The starting design is a 90-residue helical minibinder, modelled against an immunity protein 50 from a Pseudomonas polymorphic toxin system. The target sequence may represent one domain of that protein.

Target: MKHWNDLDGTIFFNKLFKQPVEIGKAYIHSLRIENDNNDLGIGFDIPEFPECLPEKWKDKGYNACRIGLTCSEISDLKIINLPIREVFLITIKQENEYFFLAAKSKNASIEFKTRWLSLSGPSVYMNCPGPEDYDWSDEI

Starting design: SKLEKAAEKFKELLRKIKEAKSPNENKEIKEALEEFEKEVGGVDIKDPGLKEFVKEIIEEGKKLLKKYPNVSALIKELINFGNNMLEFIP

Modelled complex:
């Protein structure tokens, strides 16, 4: 899959951007595993910011955009390290009825297979970066 | 109206969630959720009943989440959709 827009759950996402937004670098701020339900949630910030803001978001000083993935019927979950404050390169491949997600950084990786995959969010907020904030230019 | 059609789709979605017994039924629920989301997305954001309907979606979703953990991911998607719709309504 090439764009976030290609996923299910993108009705709002599609209204916010003038052009399709490529899947690529993301800062992962949350990972939630609900193993009894075979569910997984990933939350991340993307480097893009919405161009077509709803009225409620205008003139608020917002500068950061969050999205997430809601995954059901997951398998083959592998997590290597879970470092704080790292940018990951995200890839999503669809093969038959399944999706294969890989998130890789300098020091960590998250990989899994999921049958159901949908985009959650988007939301916007004011990110007040400190000296340890995101480095979108990092080589991965 | 488009709002009334969306309300009918919501009732159908709720019924499917409450009757789900197997993983195969999650596909039907996912499809019903997608159809519902498209129907609500087509409602004029200035429709005077939309805001209250979206609040109902969120409230019902929260109740369902407590009662039907077997489809929690799909219910969370429903709640997220409702919260996003609320951001677009004036």
């Amino acid at each position: 899959m090439k764009h976030w827009n290609d996923l299910d759950g993108t009705i709002f996402f599609n209204k916010l951007f003038k052009q399709p937004v490529e899947i690529g670098k993301a800062y992962i701020h949350s990972l939630r595993i609900e193993n009894d339900n075979n569910d997984l949630g990933i939350g991340f910030d993307i480097p893009e910011f919405p161009e077509c803001l709803p009225e409620k978001w205008k003139d608020k000083g917002y500068n950061a955009c969050r999205i997430g993935l809601t995954c059901s019927e997951i398998s083959d979950l592998k997590i290597i390290n879970l470092p704080i404050r790292e940018v990951f390169l995200i890839t999503i491949k669809q093969e038959n009825e399944y999706f294969f997600l890989a998130a890789k950084s300098k020091n960590a990786s998250i990989e899994f297979k999921t049958r159901w995959l949908s985009l959650s969010g988007p939301s916007v907020y004011m990110n007040c970066p400190g000296p340890e904030d995101y480095d979108w230019s990092d080589e991965i | 109206s488009k709002l009334e059609k969306a309300a009918e789709k919501f009732k159908e979605l709720l019924r499917k969630i409450k009757e789900a017994k197997s993983p195969n039924e999650n596909k039907e629920i996912k499809e019903a959720l997608e159809e519902f989301e498209k129907e609500v997305g087509g409602v004029d954001i200035k429709d005077p009943g939309l805001k209250e309907f979206v609040k109902e979606i969120i409230e019902e979703g929260k109740k369902l989440l407590k009662k039907y953990p077997n489809v929690s991911a799909l219910i969370k998607e429903l709640i997220n959709f409702g919260n996003n719709m609320l951001e677009f309504i004036p």

The binder's fourth helix lies across the target, with help from its second. Binder F81, N84, M85 and F88 gather around target F12, and F88 also reaches target K15, L16 and P54. Further back along the fourth helix, binder S72, E77 and N80 hydrogen-bond to target D39, S118 and the backbone of G121, respectively. In the second helix, binder K30 rests against target D8 and W116.

All structures here are computed, and every gain, loss or neutral effect is an estimate rather than a measurement. Each step changes the parent, the best design up to that point, and is compared with it.

Step 1 combines E34K, P69M and N84V, and predicted affinity is lower. The variant cannot be placed reliably on the target. Valine lacks the amide with which binder N84 hydrogen-bonds to the backbone of target G121, a possible cost. Binder E34 sits near the like charge of target D8 and P69 only grazes target N37, so those contacts suggest no obvious penalty. The starting design remains the parent.

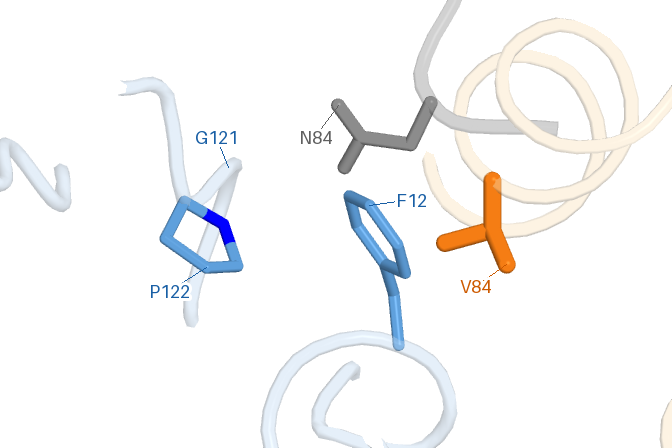
N84V beside target F12, G121 and P122, with the old side chain gray, the new one orange and target residues blue. Here and below, any dashes link polar atoms that lie close in one sampled model; the description keeps to bonds found in a majority of the models.

Step 2, N26Y with N84S, is predicted to boost binding. Binder N26 hardly reaches the target, whereas tyrosine lies against target W116, plausibly burying more surface between the aromatic rings. Binder S84 keeps contact with target F12 but gives up the G121 hydrogen bond, and binder K30 gains a bond to target S118. Both changes are carried forward, their separate contributions unknown.

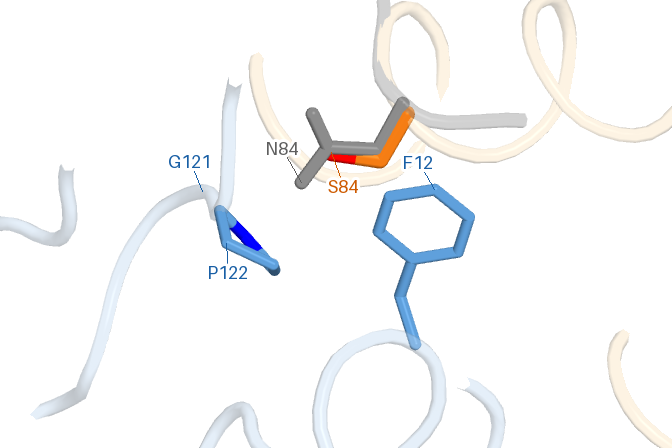
N84S with target F12, G121 and P122.

Step 3 introduces P23K, S84T and E87N, which the calculation favors. Binder P23 has no lasting contact, but the long, positive lysine forms a salt bridge with target D39 and hydrogen bonds to target S72 and the N37 backbone. Binder T84 adds a methyl group while staying against target F12, and binder N87 still touches target W57 without the glutamate's hydrogen bond. The lysine offers the most visible explanation, though it is not tested alone. This variant becomes the parent.

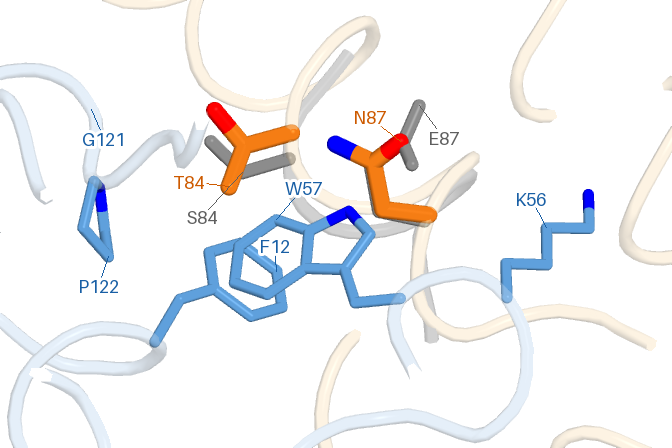
E87N and S84T among target F12, K56, W57 and G121.

Step 4, K23N with I89D, is expected to give a much weaker binder. Short, neutral asparagine loses the lysine's salt bridge and hydrogen bonds and only brushes target E73. Binder D89 loses the backbone hydrogen bond to target K56, so the nearby opposite charge yields no salt bridge. Contacts loosen at both ends of the interface, and the parent stands.

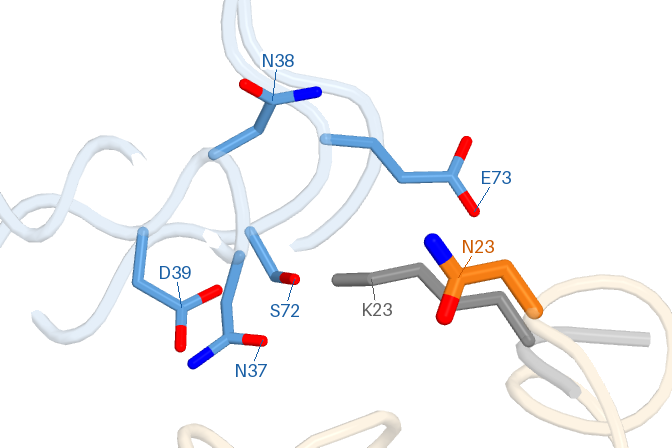
K23N near target N37, D39, S72 and E73.

In step 5, K23H, G41H and A73D are strongly disfavored by the calculation. Binder H23 hydrogen-bonds to target S72 and E73 but forms no salt bridge with D39, while binder D73 presses a negative charge against that same aspartate. Trading attraction for repulsion there may outweigh the new contacts of binder H41 with target I11, F12 and K15. None of the changes is kept.

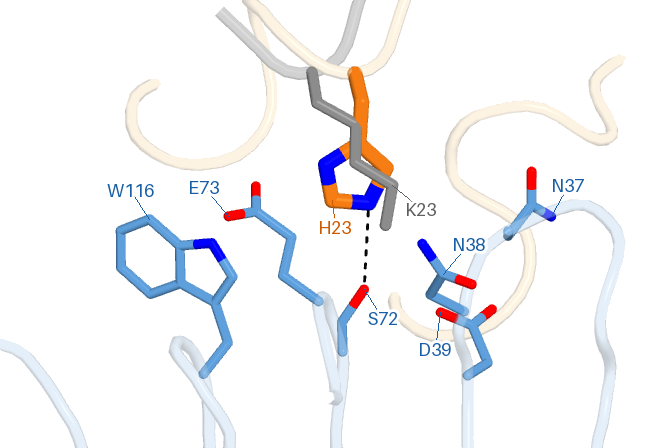
K23H alongside target D39, S72, E73 and W116.

With K23R, E77Q and T84P in step 6, predicted affinity is far lower. No dependable pose emerges. Arginine retains the charge at binder position 23, and glutamine could in principle retain the hydrogen bond from position 77 to target S118. Proline, which lacks a backbone NH, could distort the fourth helix where it meets target F12, making it a plausible but unproven cause. The parent is retained.

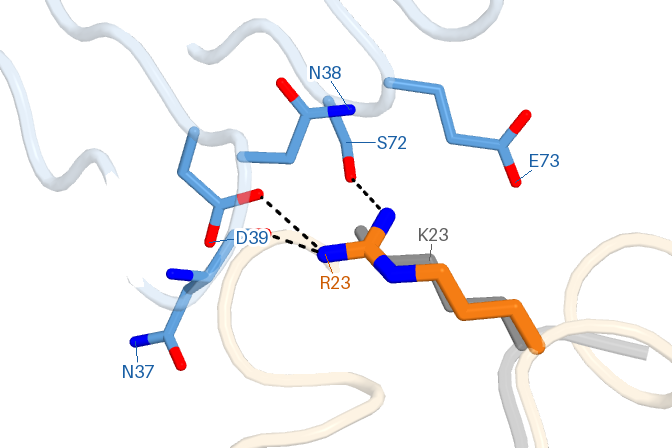
K23R next to target N37, D39, S72 and E73.

Step 7 makes the single change L86I, and predicted affinity is essentially unchanged. Both binder residues hydrogen-bond to target K56 through the backbone, which probably explains why rearranging the side chain matters little. Leucine stays.

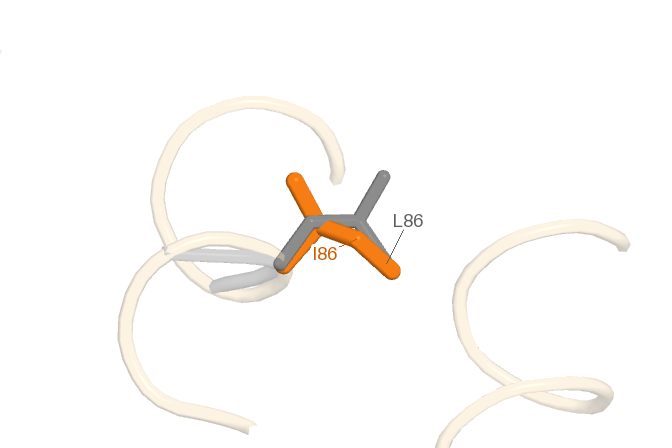
L86I, with no target residue close enough to be drawn.

Step 8 brings K38M, S72H and N80L, a set predicted to diminish binding sharply. The complex has no trustworthy pose. In the parent, binder S72 hydrogen-bonds to target N37 and D39, and binder N80 to the backbone of target G121. Histidine may be too bulky for the first site, and leucine cannot supply the second bond. Binder K38 only skims target I11. The set is discarded.

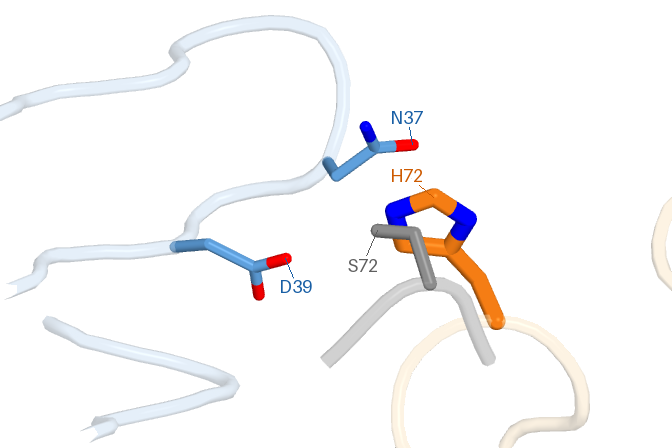
S72H facing target N37 and D39.

For step 9, with E77K, F81L and M85L, the calculation points to a much weaker binder. Binder K77 loses the hydrogen bond to target S118, as does binder K30, while both leucines still pack against target F12. New contacts from the second helix to target G9, I11 and K15 evidently do not compensate. The disrupted bonding around S118 is a reasonable suspect, and the parent continues.

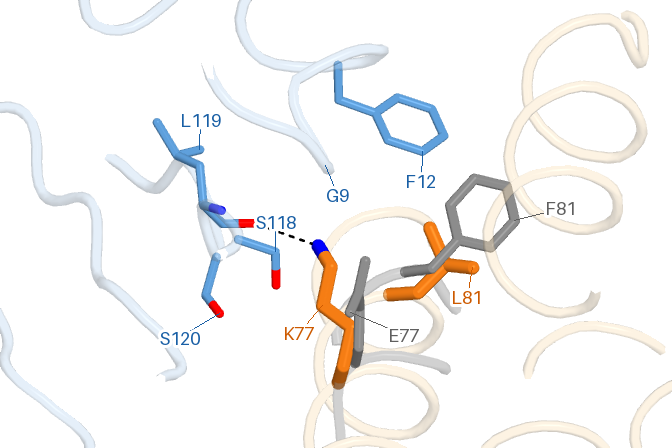
E77K and F81L with target G9, F12, S118 and L119.

Step 10 pairs E77A with L86F and is heavily disfavored in the calculation. Alanine cannot hydrogen-bond to target S118, and binder K30 again loses its own bond there. Binder F86 also loses the backbone bond to target K56, suggesting that a large ring shifts the helix end. Either change could be responsible, and neither is kept.

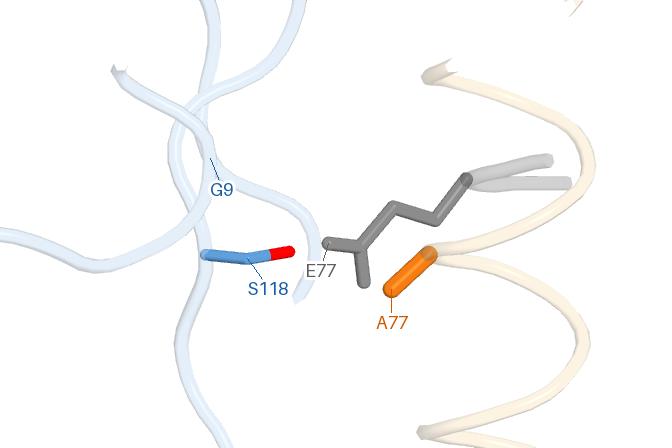
E77A opposite target G9 and S118.

After E77D, T84S and F88Q in step 11, predicted affinity is much lower. The variant finds no convincing pose. Aspartate shortens the reach of binder position 77 toward target S118, and glutamine puts a polar amide where binder F88 covers target F12, L16 and P54. Serine at 84 appears in an earlier parent, so it is the least obvious liability. The parent is unchanged.

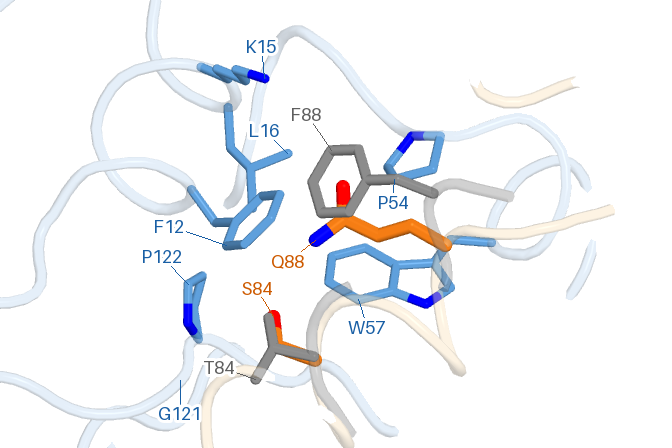
F88Q and T84S near target F12, L16, P54, W57 and G121.

Step 12, F88N alone, is predicted to diminish binding greatly. Again the pose is unreliable, but this time one change accounts for it. A small polar amide probably cannot cover the largely hydrophobic patch of target F12, L16 and P54, which also makes F88Q a likely contributor in step 11. Phenylalanine is retained.

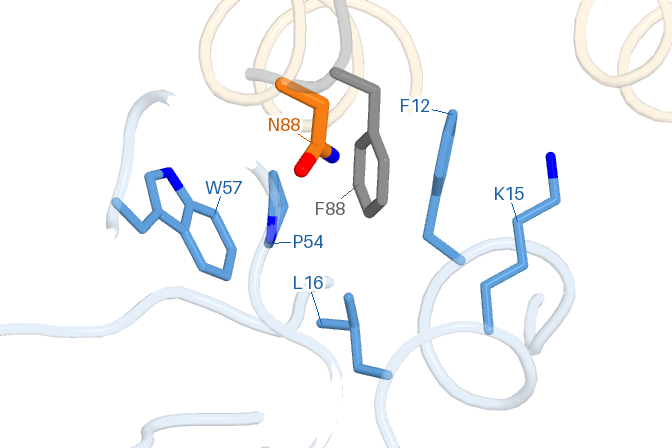
F88N amid target F12, K15, L16, P54 and W57.

The change in step 13, K38E, is about neutral in the calculation. Either side chain makes only glancing contact with target I11, so the charge at this binder position seems to matter little. The parent keeps its lysine.

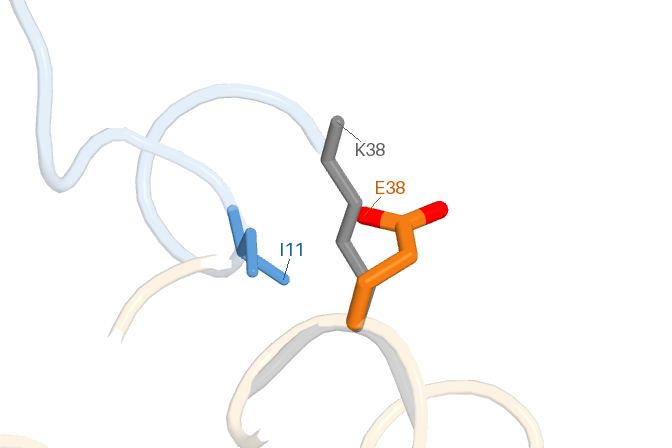
K38E beside target I11.

Step 14 makes F88M, and predicted affinity is higher. Methionine keeps the phenylalanine's contacts with target F12, L16 and P54, and reaches W57 instead of K15. Backbone hydrogen bonds appear from binder G41 to target K15 and from binder N87 to target W57, although binder N80 loses its bond to target G121. Taken with step 12, this suggests that the patch needs hydrophobic bulk and accommodates a flexible chain better than a rigid ring. M88 is carried forward.

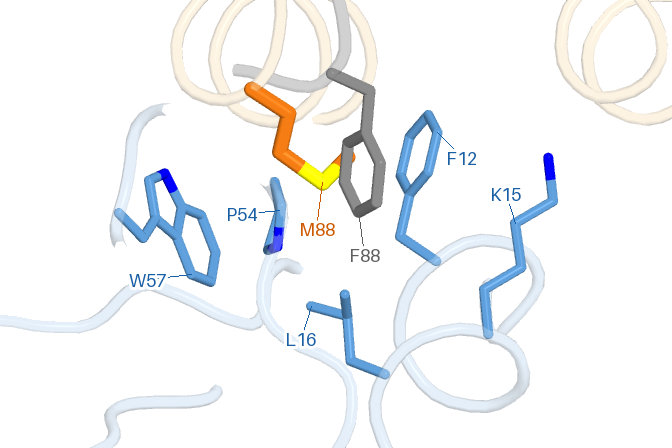
F88M surrounded by target F12, K15, L16, P54 and W57.

Step 15, comprising Y26A, E37K and F81R, is expected to produce a far weaker binder. No pose can be trusted. Alanine removes the ring that binder Y26 lays against target S72 and W116, and arginine brings a charge to the nonpolar contact with target F12. Binder E37 scarcely meets target G9 and I11. The effects cannot be separated, and the parent stands.

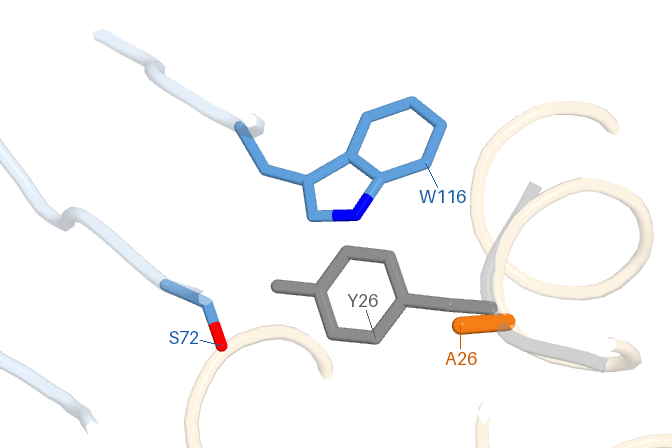
Y26A near target S72 and W116, with the variant laid onto the parent's pose.

In step 16, K23Y, E34K and F81W are predicted to diminish binding substantially. Binder K34 turns a like-charge encounter with target D8 into a salt bridge, and binder W81 still contacts target F12. Binder Y23, however, makes no stable contact, forfeiting the lysine's hydrogen bonds to target N37 and S72. That loss may contribute, and the new salt bridge does not rescue the set, which is dropped.

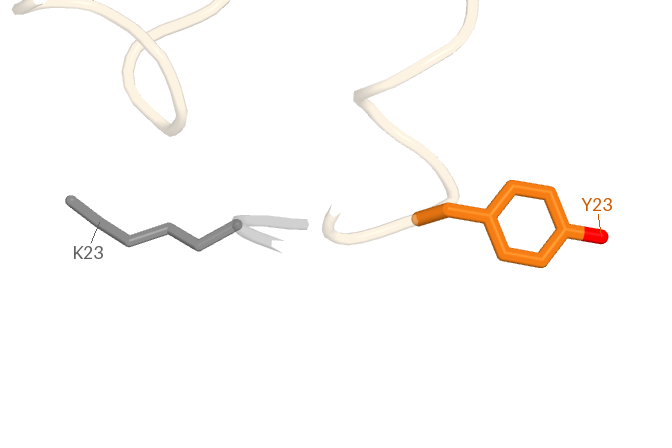
K23Y with the parent laid onto the new pose and no target residue close enough to be drawn.

The calculation strongly disfavors E37K, G41E and K76D in step 17. The binder's placement becomes uncertain. Aspartate at binder position 76 would replace a salt bridge to target E34 with repulsion. Glutamate at 41 adds bulk where the binder backbone bonds to target K15, while position 37 has little contact to lose. The parent carries on.

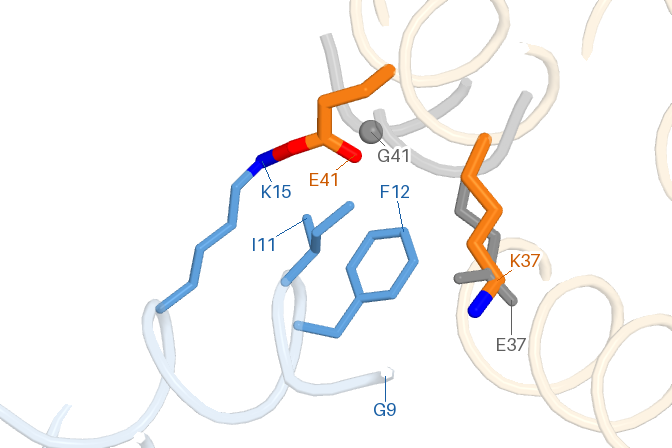
G41E and E37K near target G9, I11, F12 and K15.

Step 18 combines F81Q, G82M and M85L, and a stronger binder is expected. Binder Q81 touches target G9 as well as F12, so an aromatic ring is not required there, and binder L85 maintains the F12 contact. Binder M82 has no steady contact with the target, but replacing glycine may stabilize the helix. Binder A73 and K76 gain packing on target W116 and T70, respectively, while binder K23 and Y26 lose contacts with target S72. No single cause stands out, and all three changes pass into the parent.

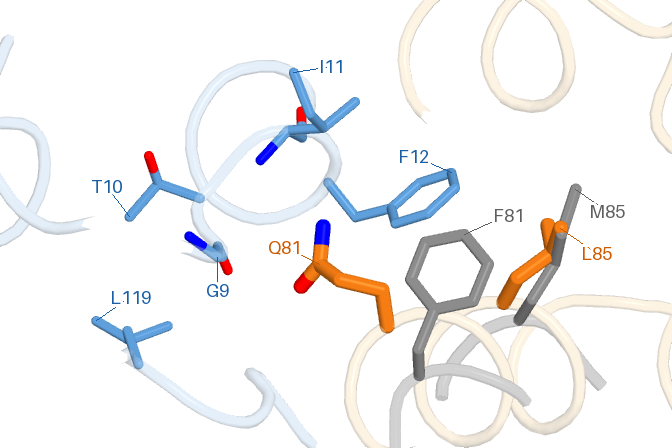
F81Q and M85L with target G9, I11, F12 and L119.

With A73L and I89T in step 19, predicted affinity is lower. Binder L73 extends the alanine's contact with target W116 to T70, C71 and S72, and binder T89 preserves the backbone bond to target K56. Binder K76 regains its salt bridge to target E34, while binder K51 approaches the like charge of target K56. These contacts do not clearly explain the decline, and the parent is kept.

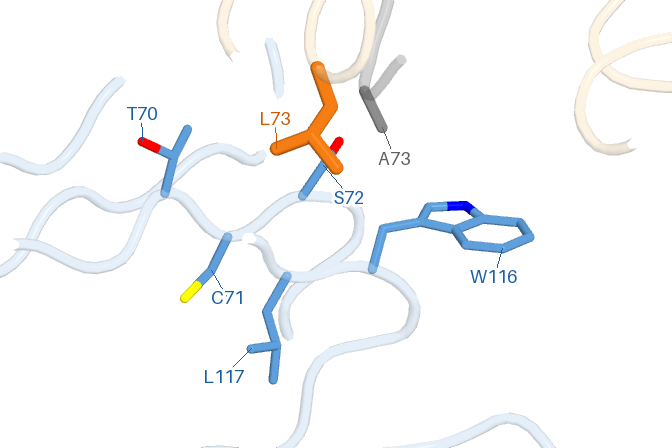
A73L against target T70, C71, S72 and W116.

The best design overall comes from step 18. It has a confidently modelled interface and far higher predicted affinity than the start, from which it differs by P23K, N26Y, F81Q, G82M, N84T, M85L, E87N and F88M.

Final design: SKLEKAAEKFKELLRKIKEAKSKNEYKEIKEALEEFEKEVGGVDIKDPGLKEFVKEIIEEGKKLLKKYPNVSALIKELINQMNTLLNMIP

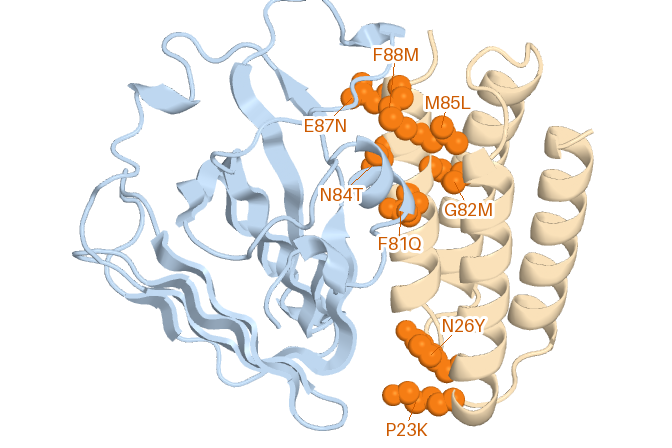
The final complex, with the target pale blue, the binder pale orange and side chains that differ from the start shown as orange spheres.

For this target, the predictions favor a helix that wraps target F12 with binder Q81, T84, L85 and M88. Position 88 has the clearest requirement, a sizeable hydrophobic side chain against target F12, L16, P54 and W57, with methionine preferred to phenylalanine. Beside it, the binder backbone at 87 and 89 hydrogen-bonds to target K56, and at 87 also to W57.

The other preferences rest on combined changes and are less certain. They include an aromatic ring at binder position 26 against target W116, and lysines at 23, 30 and 76, which in the final model pair with target E73, D8 and D39, respectively. Binder E77 lies against target S118 and bonds to the G9 backbone despite the nearby charge of D8, and binder N80 bonds to target T70. The predictions argue against a polar amide at binder position 88 and, more tentatively, against proline within the fourth helix, acids at 73 or 76 facing the target's acidic residues, and replacing K23 or E77.